The target is a DUF3181 family protein from Anthocerotibacteraceae. Its binding site is formed mainly by strands and the loops joining them, with a few residues from helices, and it presents a mixture of hydrophobic and polar groups.

The target sequence is: MNLRTRVETLAAALGQDVYLEIARWRLYLADAHLDVPLATQISLLMDDGLVSDAQIDAVLEHILVTLGDGNHQVPLAHFLPTNARRRLNQIVDEALVNHR

The starting design, a helical minibinder of 70 residues, is: MNPLEILDEIVKLGNKVGIKFKSPEELFEFQEFLEEKYGDPEKALEGMRKNLEAFRRAFEEFIKEKEANQ

In silico complex, binder last:
Amino acid sequence: MNLRTRVETLAAALGQDVYLEIARWRLYLADAHLDVPLATQISLLMDDGLVSDAQIDAVLEHILVTLGDGNHQVPLAHFLPTNARRRLNQIVDEALVNHR
Amino acid sequence: MNPLEILDEIVKLGNKVGIKFKSPEELFEFQEFLEEKYGDPEKALEGMRKNLEAFRRAFEEFIKEKEANQ
């Protein structure tokens, strides 16, 4: 599977099932327009082999959500509750099984 | 407005009145406070954009409630 197709497939899965928790609201990655950026970074990790939890944590810390015209930058990691992080892991693990 | 766009507006108004949030958690708590006090946070923030003193008073009330709940 080529990189473009892998990113598109991964982004669709992440975008539909992984959500940000903002106060009492849930916002799925597709609606936040973060599905493709996250899928791209994780797909690059897959080219190097097994994707560890530490590598995923690093990606989540380096994707910055910019608020207030750039005056406030919050790592994506701060928006993901435990259930969303667990679902993210499941989706990546499934994608790795299918990666050739 | 989705919830992320509401957060963005809160930070923008805070900048205009010189309020900085200490952490992402405080920002999320303030959004929840606005929702509880005004019902529709998007509409409340629209009004506060037109009257920045209303935003400042809301933030002061939020801080007082946090301190009372310690």

In this design, the binder's first helix lies against target I22, W25, L27, V65, L67 and F79 and extends to the loop containing G68 and D69. Its second helix runs from target V74 and F79 toward A23, R24 and W25, and its third also reaches target W25.

All structures and outcomes here are computed rather than measured, with each mutation judged by comparing predicted interfaces. Each candidate is made from the best design so far and compared with it, and a mutation is carried forward only when it ranks higher.

## Candidate 1: P41V

The mutation P41V, in the binder's third helix, leaves the ranking about the same. The proline rests against target W25, whereas the valine makes no lasting contact with the target, and the salt bridge between binder E35 and target R24 also disappears. Neither interaction appears to contribute much, and the starting design stays in place.

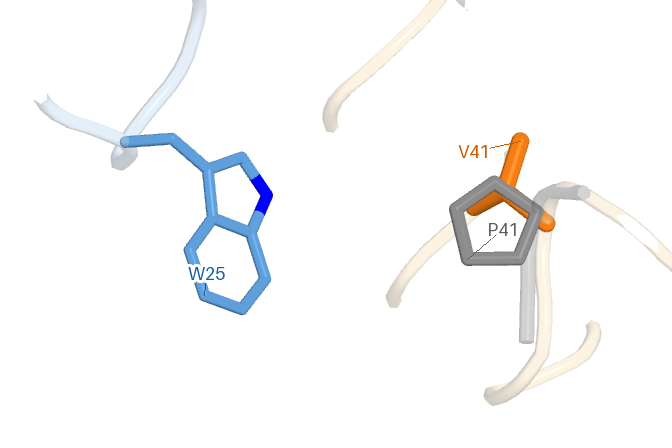
The binder mutation P41V is shown beside target W25, with the old side chain in gray, the new one in orange and the target in blue. Each close-up shows one of several predicted models, with close polar atoms joined by dashes; some don't hold up in repeat predictions, and the text doesn't count them.

## Candidate 2: E36S

E36S, in the second helix, is predicted to have little effect on binding. The glutamate forms a salt bridge with target R24, which the short, neutral serine only grazes. This ion pair may be worth little because water competes well for both charges. The binder keeps E36.

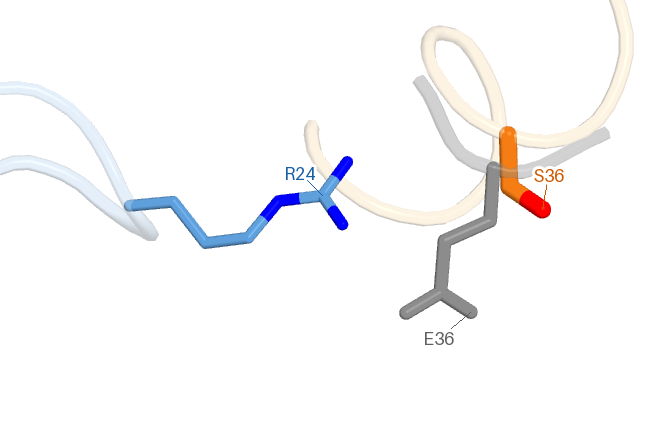
The binder mutation E36S is shown with target R24.

## Candidate 3: N15S

With N15S in the first helix, the candidate ranks higher than the starting design. The asparagine hydrogen-bonds to the backbone of target G68 and lies against target N71, while the serine retains only a faint contact with N71. Elsewhere, binder F21 gains a backbone hydrogen bond to target H72. A smaller side chain may let the neighboring binder loop settle against the target strand. N15S is carried forward.

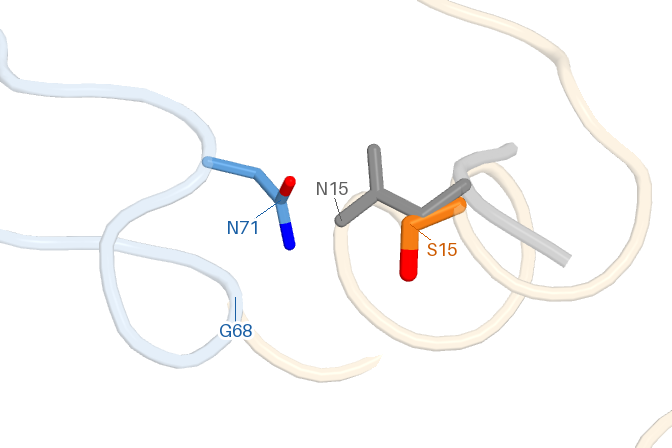
Target G68 and N71 are drawn around the binder mutation N15S.

## Candidate 4: F28R

F28R, in the second helix, is predicted to impair binding. The phenylalanine sits against target F79, but the arginine contacts target A23 instead. Binder S15 gains a hydrogen bond to target N71, and binder E32 gains contact with A23, yet these do not compensate. The likely cost is the replacement of an aromatic pairing with a charged group beside a hydrophobic surface, and F28 is retained.

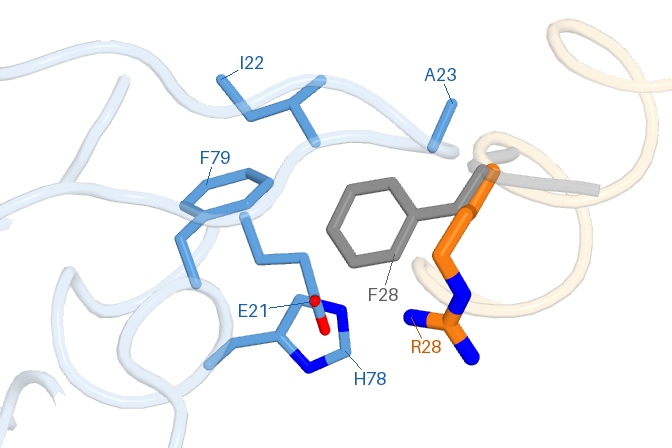
The binder mutation F28R appears with target E21, I22, A23, H78 and F79.

## Candidate 5: P3F

P3F, at the start of the first helix, ranks level with the best design so far. The proline contacts target I22 and W25, and the much larger phenylalanine also reaches target L20, E21, R26, L27 and F79. However, binder L4 trades target I22 and V65 for L20, and binder L7 loses I22. The ring seems to gain its surface at the expense of its neighbors, so the mutation brings no net benefit and is set aside.

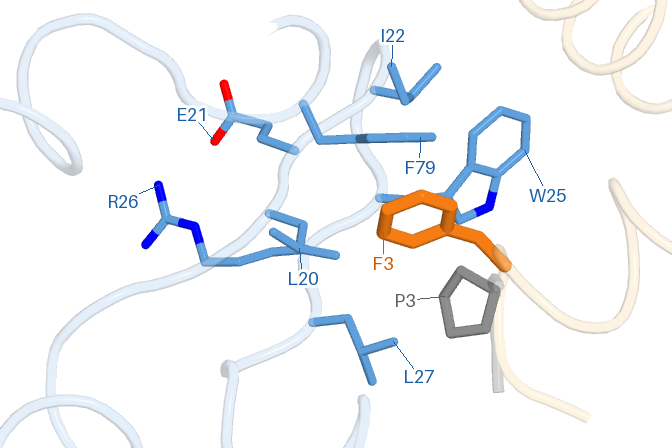
The binder mutation P3F is shown among target L20, E21, I22, W25, R26, L27 and F79.

## Candidate 6: Q31Y

Q31Y, in the second helix, outperforms the best design so far in silico. Where the glutamine only brushes target I22, the tyrosine lies against I22, A23 and W25. Binder E32 shifts from target R24 to A23, and both E32 and E36 of the binder lose their salt bridges with R24. Covering this nonpolar patch with a broad ring appears to be worth more than those ion pairs. The best design so far is now N15S+Q31Y.

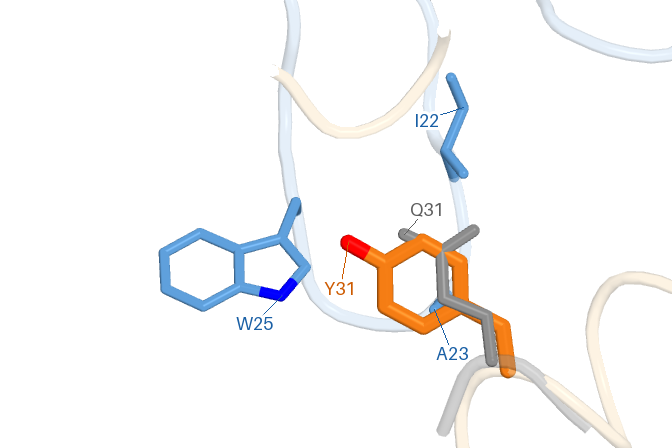
Target I22, A23 and W25 are drawn with the binder mutation Q31Y.

## Candidate 7: E36Y

E36Y makes no appreciable difference to the ranking. In the current design, this glutamate of the second helix has no persistent contact with the target, and the tyrosine finds none either. An aromatic ring presumably offers little where it has no surface to cover. The mutation is not kept.

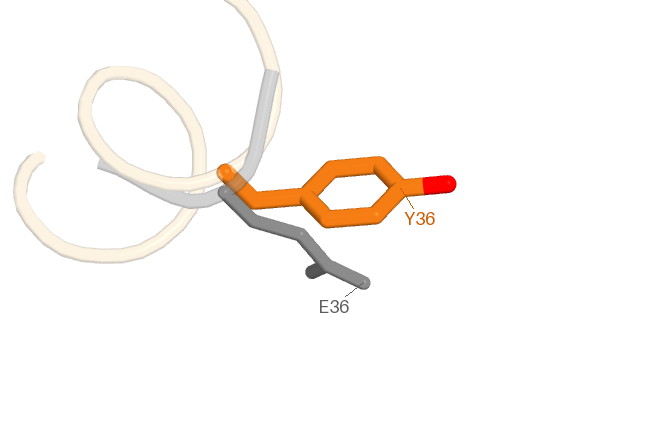
The binder mutation E36Y is shown alone, with no target residue near enough to draw.

## Candidate 8: E32Y

The candidate carrying E32Y, in the second helix, ranks far lower. The glutamate lies against target A23, but with tyrosine the binder cannot be placed reliably on the target, so no new contacts can be described. A bulky ring may fit poorly beside this target loop, although no dependable structure confirms it. The binder keeps E32.

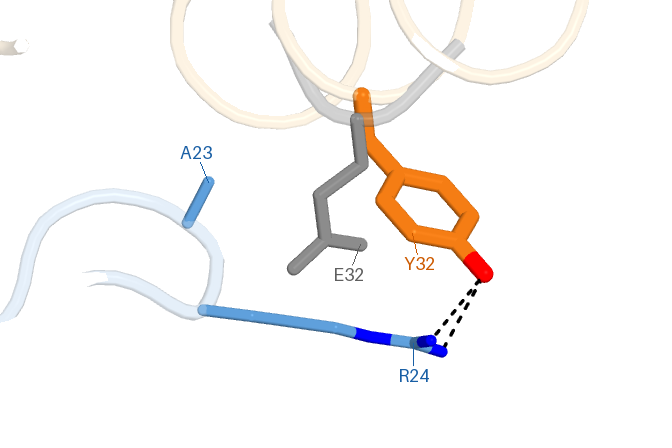
The binder mutation E32Y is shown with target A23 and R24.

## Candidate 9: F28L

F28L underperforms in silico. The leucine preserves the phenylalanine's contact with target F79 and adds one with I22, but the surrounding interface shifts. Binder L7 replaces L4 against target F79, and binder S15 gains a hydrogen bond to target N71, while binder F21 and E35 lose their packing against target H72 and W25, respectively. Together with F28R, this suggests that the position needs the size or flat shape of the ring as well as its hydrophobicity. F28 stays.

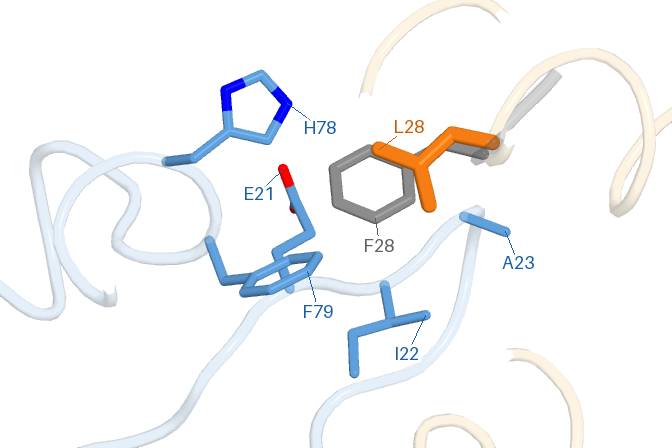
Target E21, I22, A23, H78 and F79 surround the binder mutation F28L.

## Candidate 10: F21Y

Predicted binding is essentially unchanged by F21Y, in the loop between the first two helices. The phenylalanine touches target H72 and forms a backbone hydrogen bond with it, whereas the tyrosine holds no consistent contact. Binder L7 also gains target F79, and binder L4 loses target V65. The bond to H72 thus looks dispensable here, which cautions against treating it as the whole explanation for N15S. F21 is retained.

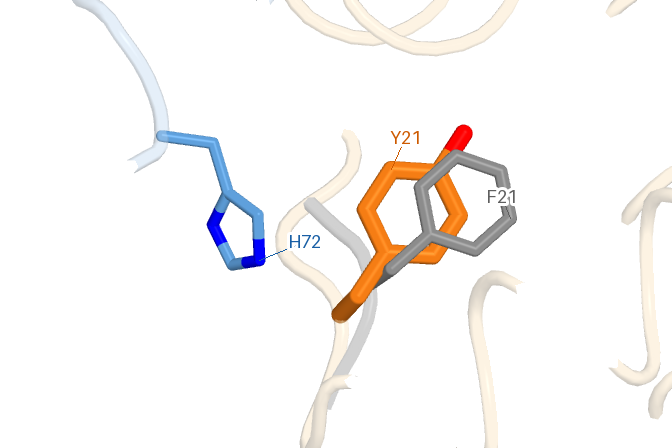
The binder mutation F21Y appears beside target H72.

## Candidate 11: L7F

L7F, in the first helix, is predicted to impair binding severely. The leucine fits against target I22 and L67, and the phenylalanine variant yields no trustworthy arrangement of the complex. Both side chains are hydrophobic, so the probable difficulty is shape: a wider, rigid ring may not fit the space that leucine occupies. The mutation is discarded.

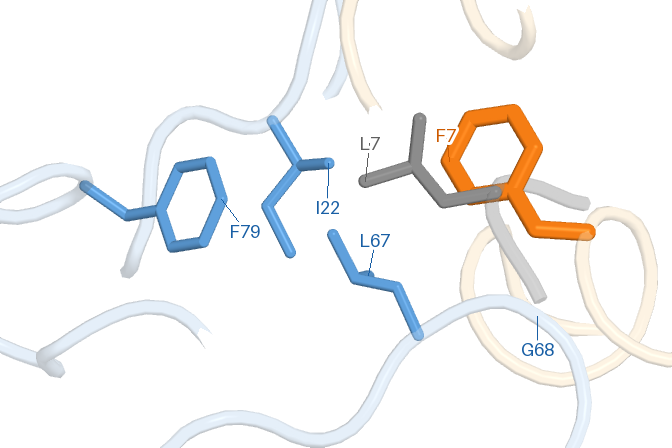
The binder mutation L7F is shown with target I22, L67, G68 and F79.

## Candidate 12: N2V

N2V, just ahead of the first helix, ranks far below the best design so far. The asparagine contacts target L27, and with valine the position of the binder becomes uncertain. That contact alone does not explain so large an effect. Asparagine often caps the start of a helix with a side-chain hydrogen bond that valine cannot make, which is one possible reason. The binder keeps N2.

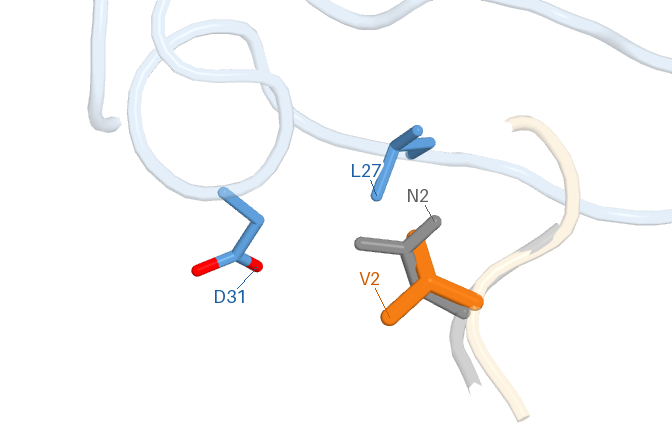
Target L27 and D31 are drawn beside the binder mutation N2V.

## Candidate 13: L27Y

With L27Y in its second helix, the binder is predicted to bind much worse. The leucine makes only glancing contact with target L67, while the tyrosine presses against L67 and hydrogen-bonds to target H72. Binder D8 also gains contact with L67, and binder K12 forms a salt bridge with target D69. Against these gains, binder L4 loses target F79, and binder F21 loses both its packing and its backbone bond to H72.

Since F21Y gives up H72 without penalty, that loss is unlikely to be the whole cause. The larger ring may instead wedge the binder into a poorer overall fit. The leucine stays.

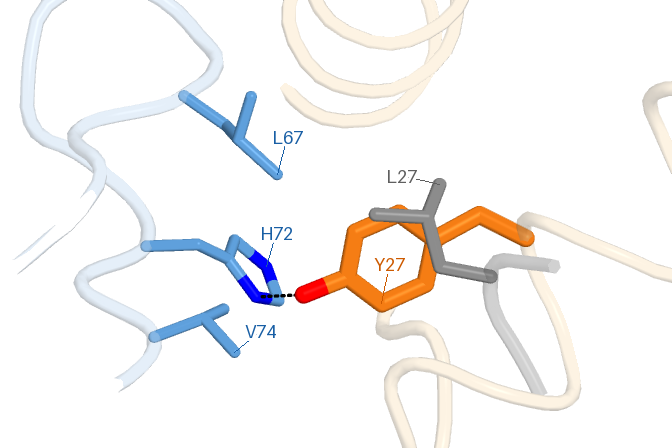
The binder mutation L27Y is shown with target L67, H72 and V74.

## Candidate 14: L7Y

L7Y underperforms by a wide margin in silico. In place of a complex with leucine seated against target I22 and L67, the prediction offers no reliable binding geometry. Phenylalanine and tyrosine fare alike at this position in the first helix, which points to their shared ring more than to the tyrosine hydroxyl. L7 is again retained.

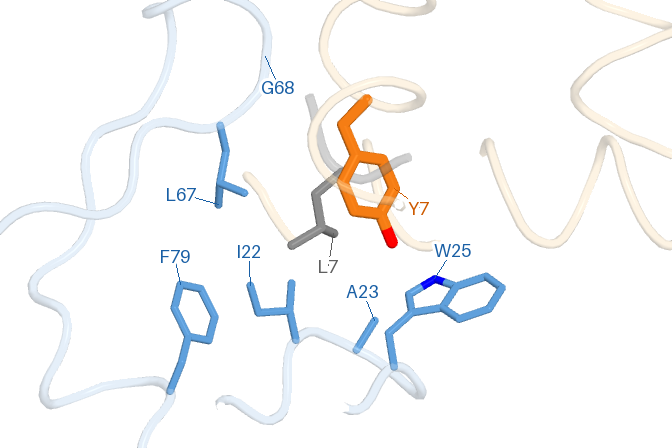
The binder mutation L7Y appears among target I22, A23, W25, L67, G68 and F79.

## Candidate 15: P24I

P24I, near the start of the second helix, is predicted to improve binding. The proline contacts target V74, and the isoleucine keeps that contact while extending to target F79. Binder F28 also gains contact with target A23. The branched side chain probably covers the hydrophobic surface between V74 and F79 more fully than the compact proline ring. The best design so far becomes N15S+P24I+Q31Y.

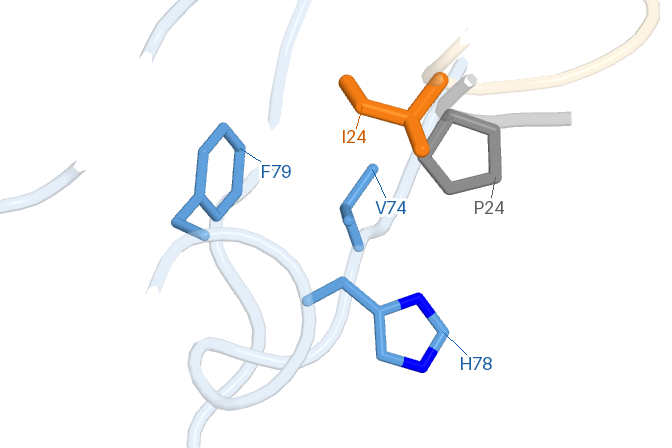
Target V74, H78 and F79 are drawn around the binder mutation P24I.

## Candidate 16: Y31H

Y31H lowers the ranking sharply. The tyrosine spans target I22, A23 and W25, but the histidine reaches only W25, and binder E35 loses its hydrogen bond to that tryptophan. New hydrogen bonds from binder S15 to target N71 and from binder E32 to the backbone of target R24 do not make up the difference, nor does contact between E32 and W25. Like the original glutamine, histidine seems too small and polar to cover the patch. Y31 stays.

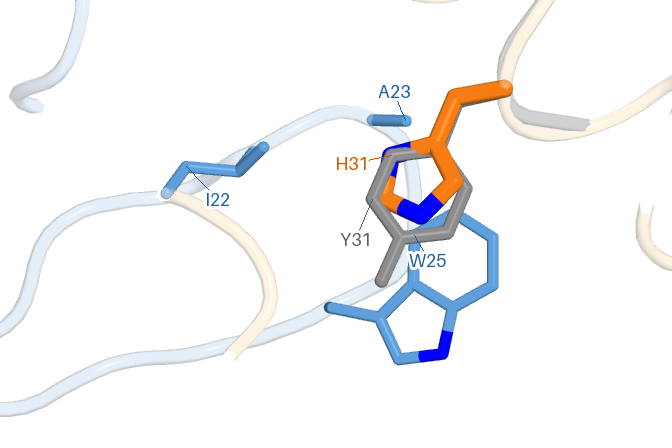
The binder mutation Y31H is shown with target I22, A23 and W25.

## Candidate 17: E35K

The charge reversal E35K, in the second helix, is predicted to bind far worse. Both side chains lie against target W25, but only the glutamate hydrogen-bonds to it, consistent with a carboxylate accepting a bond from the indole NH as a charged lysine cannot. Although binder D8 gains target L67, binder I24 loses target V74 and F79, and binder Y31 loses target I22. The glutamate may therefore help to position the whole helix, and it is retained.

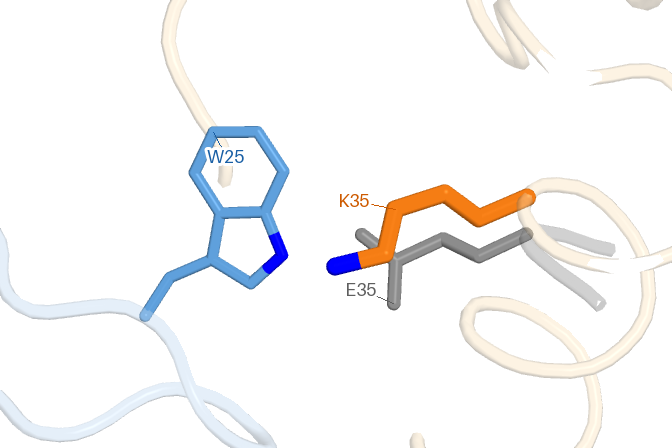
The binder mutation E35K appears beside target W25.

## Candidate 18: E32F

E32F greatly underperforms the best design so far in silico. The glutamate rests against target A23, whereas the phenylalanine variant gives a complex too uncertain to interpret. The agreement with E32Y suggests that this position tolerates an aromatic ring poorly, although the two candidates cannot separate added bulk from lost charge. The mutation is dropped.

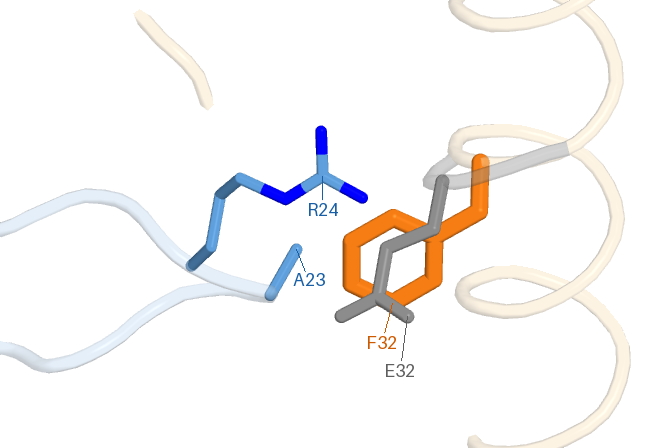
Target A23 and R24 are drawn with the binder mutation E32F.

## Candidate 19: F28M

F28M ranks lower than the best design so far. The phenylalanine now contacts target I22, A23 and F79, and the methionine keeps I22 and F79 but loses A23, while binder S15 gains a hydrogen bond to target N71. Arginine, leucine and methionine all fall short here, which supports the inference that a broad, rigid ring suits this surface. The binder keeps F28.

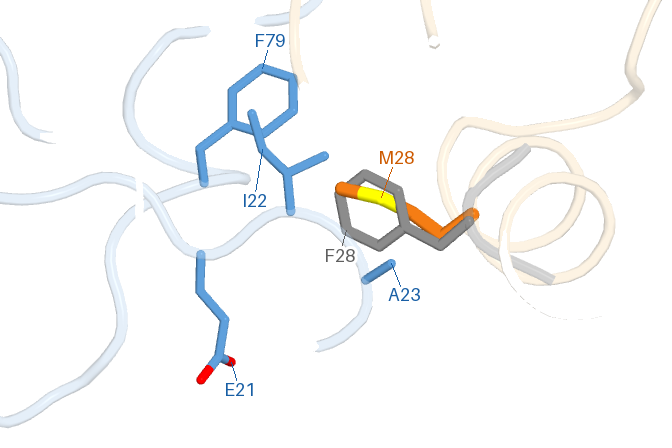
The binder mutation F28M is shown with target E21, I22, A23 and F79.

## The resulting design

The best design overall is candidate 15, which carries N15S+P24I+Q31Y. It ranks far higher than the starting design, and its interface is predicted with confidence.

Its sequence is: MNPLEILDEIVKLGSKVGIKFKSIEELFEFYEFLEEKYGDPEKALEGMRKNLEAFRRAFEEFIKEKEANQ

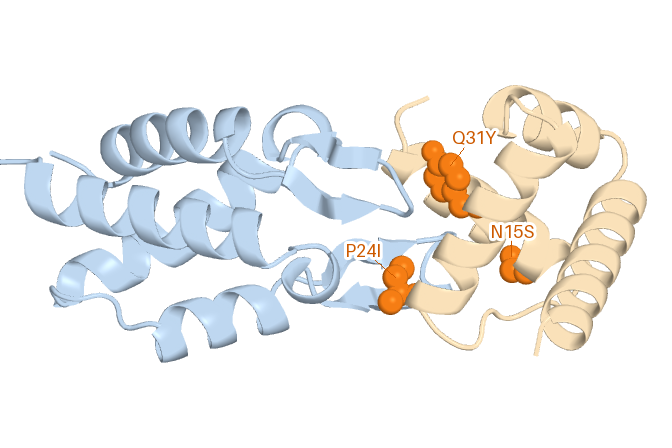
The whole final complex is shown with the target in pale blue, the binder in pale orange and the side chains changed by N15S+P24I+Q31Y as orange spheres.

## What the target asks of a binder

The predictions favor close, well-shaped coverage of the target's hydrophobic surface by the binder's first two helices. On the second helix, they favor isoleucine at position 24 against target V74 and F79, phenylalanine at 28 against target I22, A23 and F79, and tyrosine at 31 across target I22, A23 and W25. On the first, binder P3, L4, L7 and V11 supply nonpolar contacts along target W25, I22, V65, F79 and L67, with leucine strongly preferred to either aromatic residue tried at position 7.

Among polar residues, the predictions favor glutamate at binder position 35, where it hydrogen-bonds to target W25, and glutamate at 32, beside target A23. They also favor a small serine at 15 and asparagine at 2, which in the final complex touches target L27 and hydrogen-bonds to the backbone of target D31. Salt bridges to target R24 appear dispensable, and the mutations tried at binder positions 3, 21, 36 and 41 change little.

The changes to avoid in the binder are aromatic rings at positions 7, 27 and 32, loss of the ring at 28, smaller polar residues at 31, lysine at 35 and valine at 2. Added contacts alone are a poor guide, and the predictions favor a larger side chain where it covers nonpolar target surface while leaving the hydrophobic packing of its neighbors intact.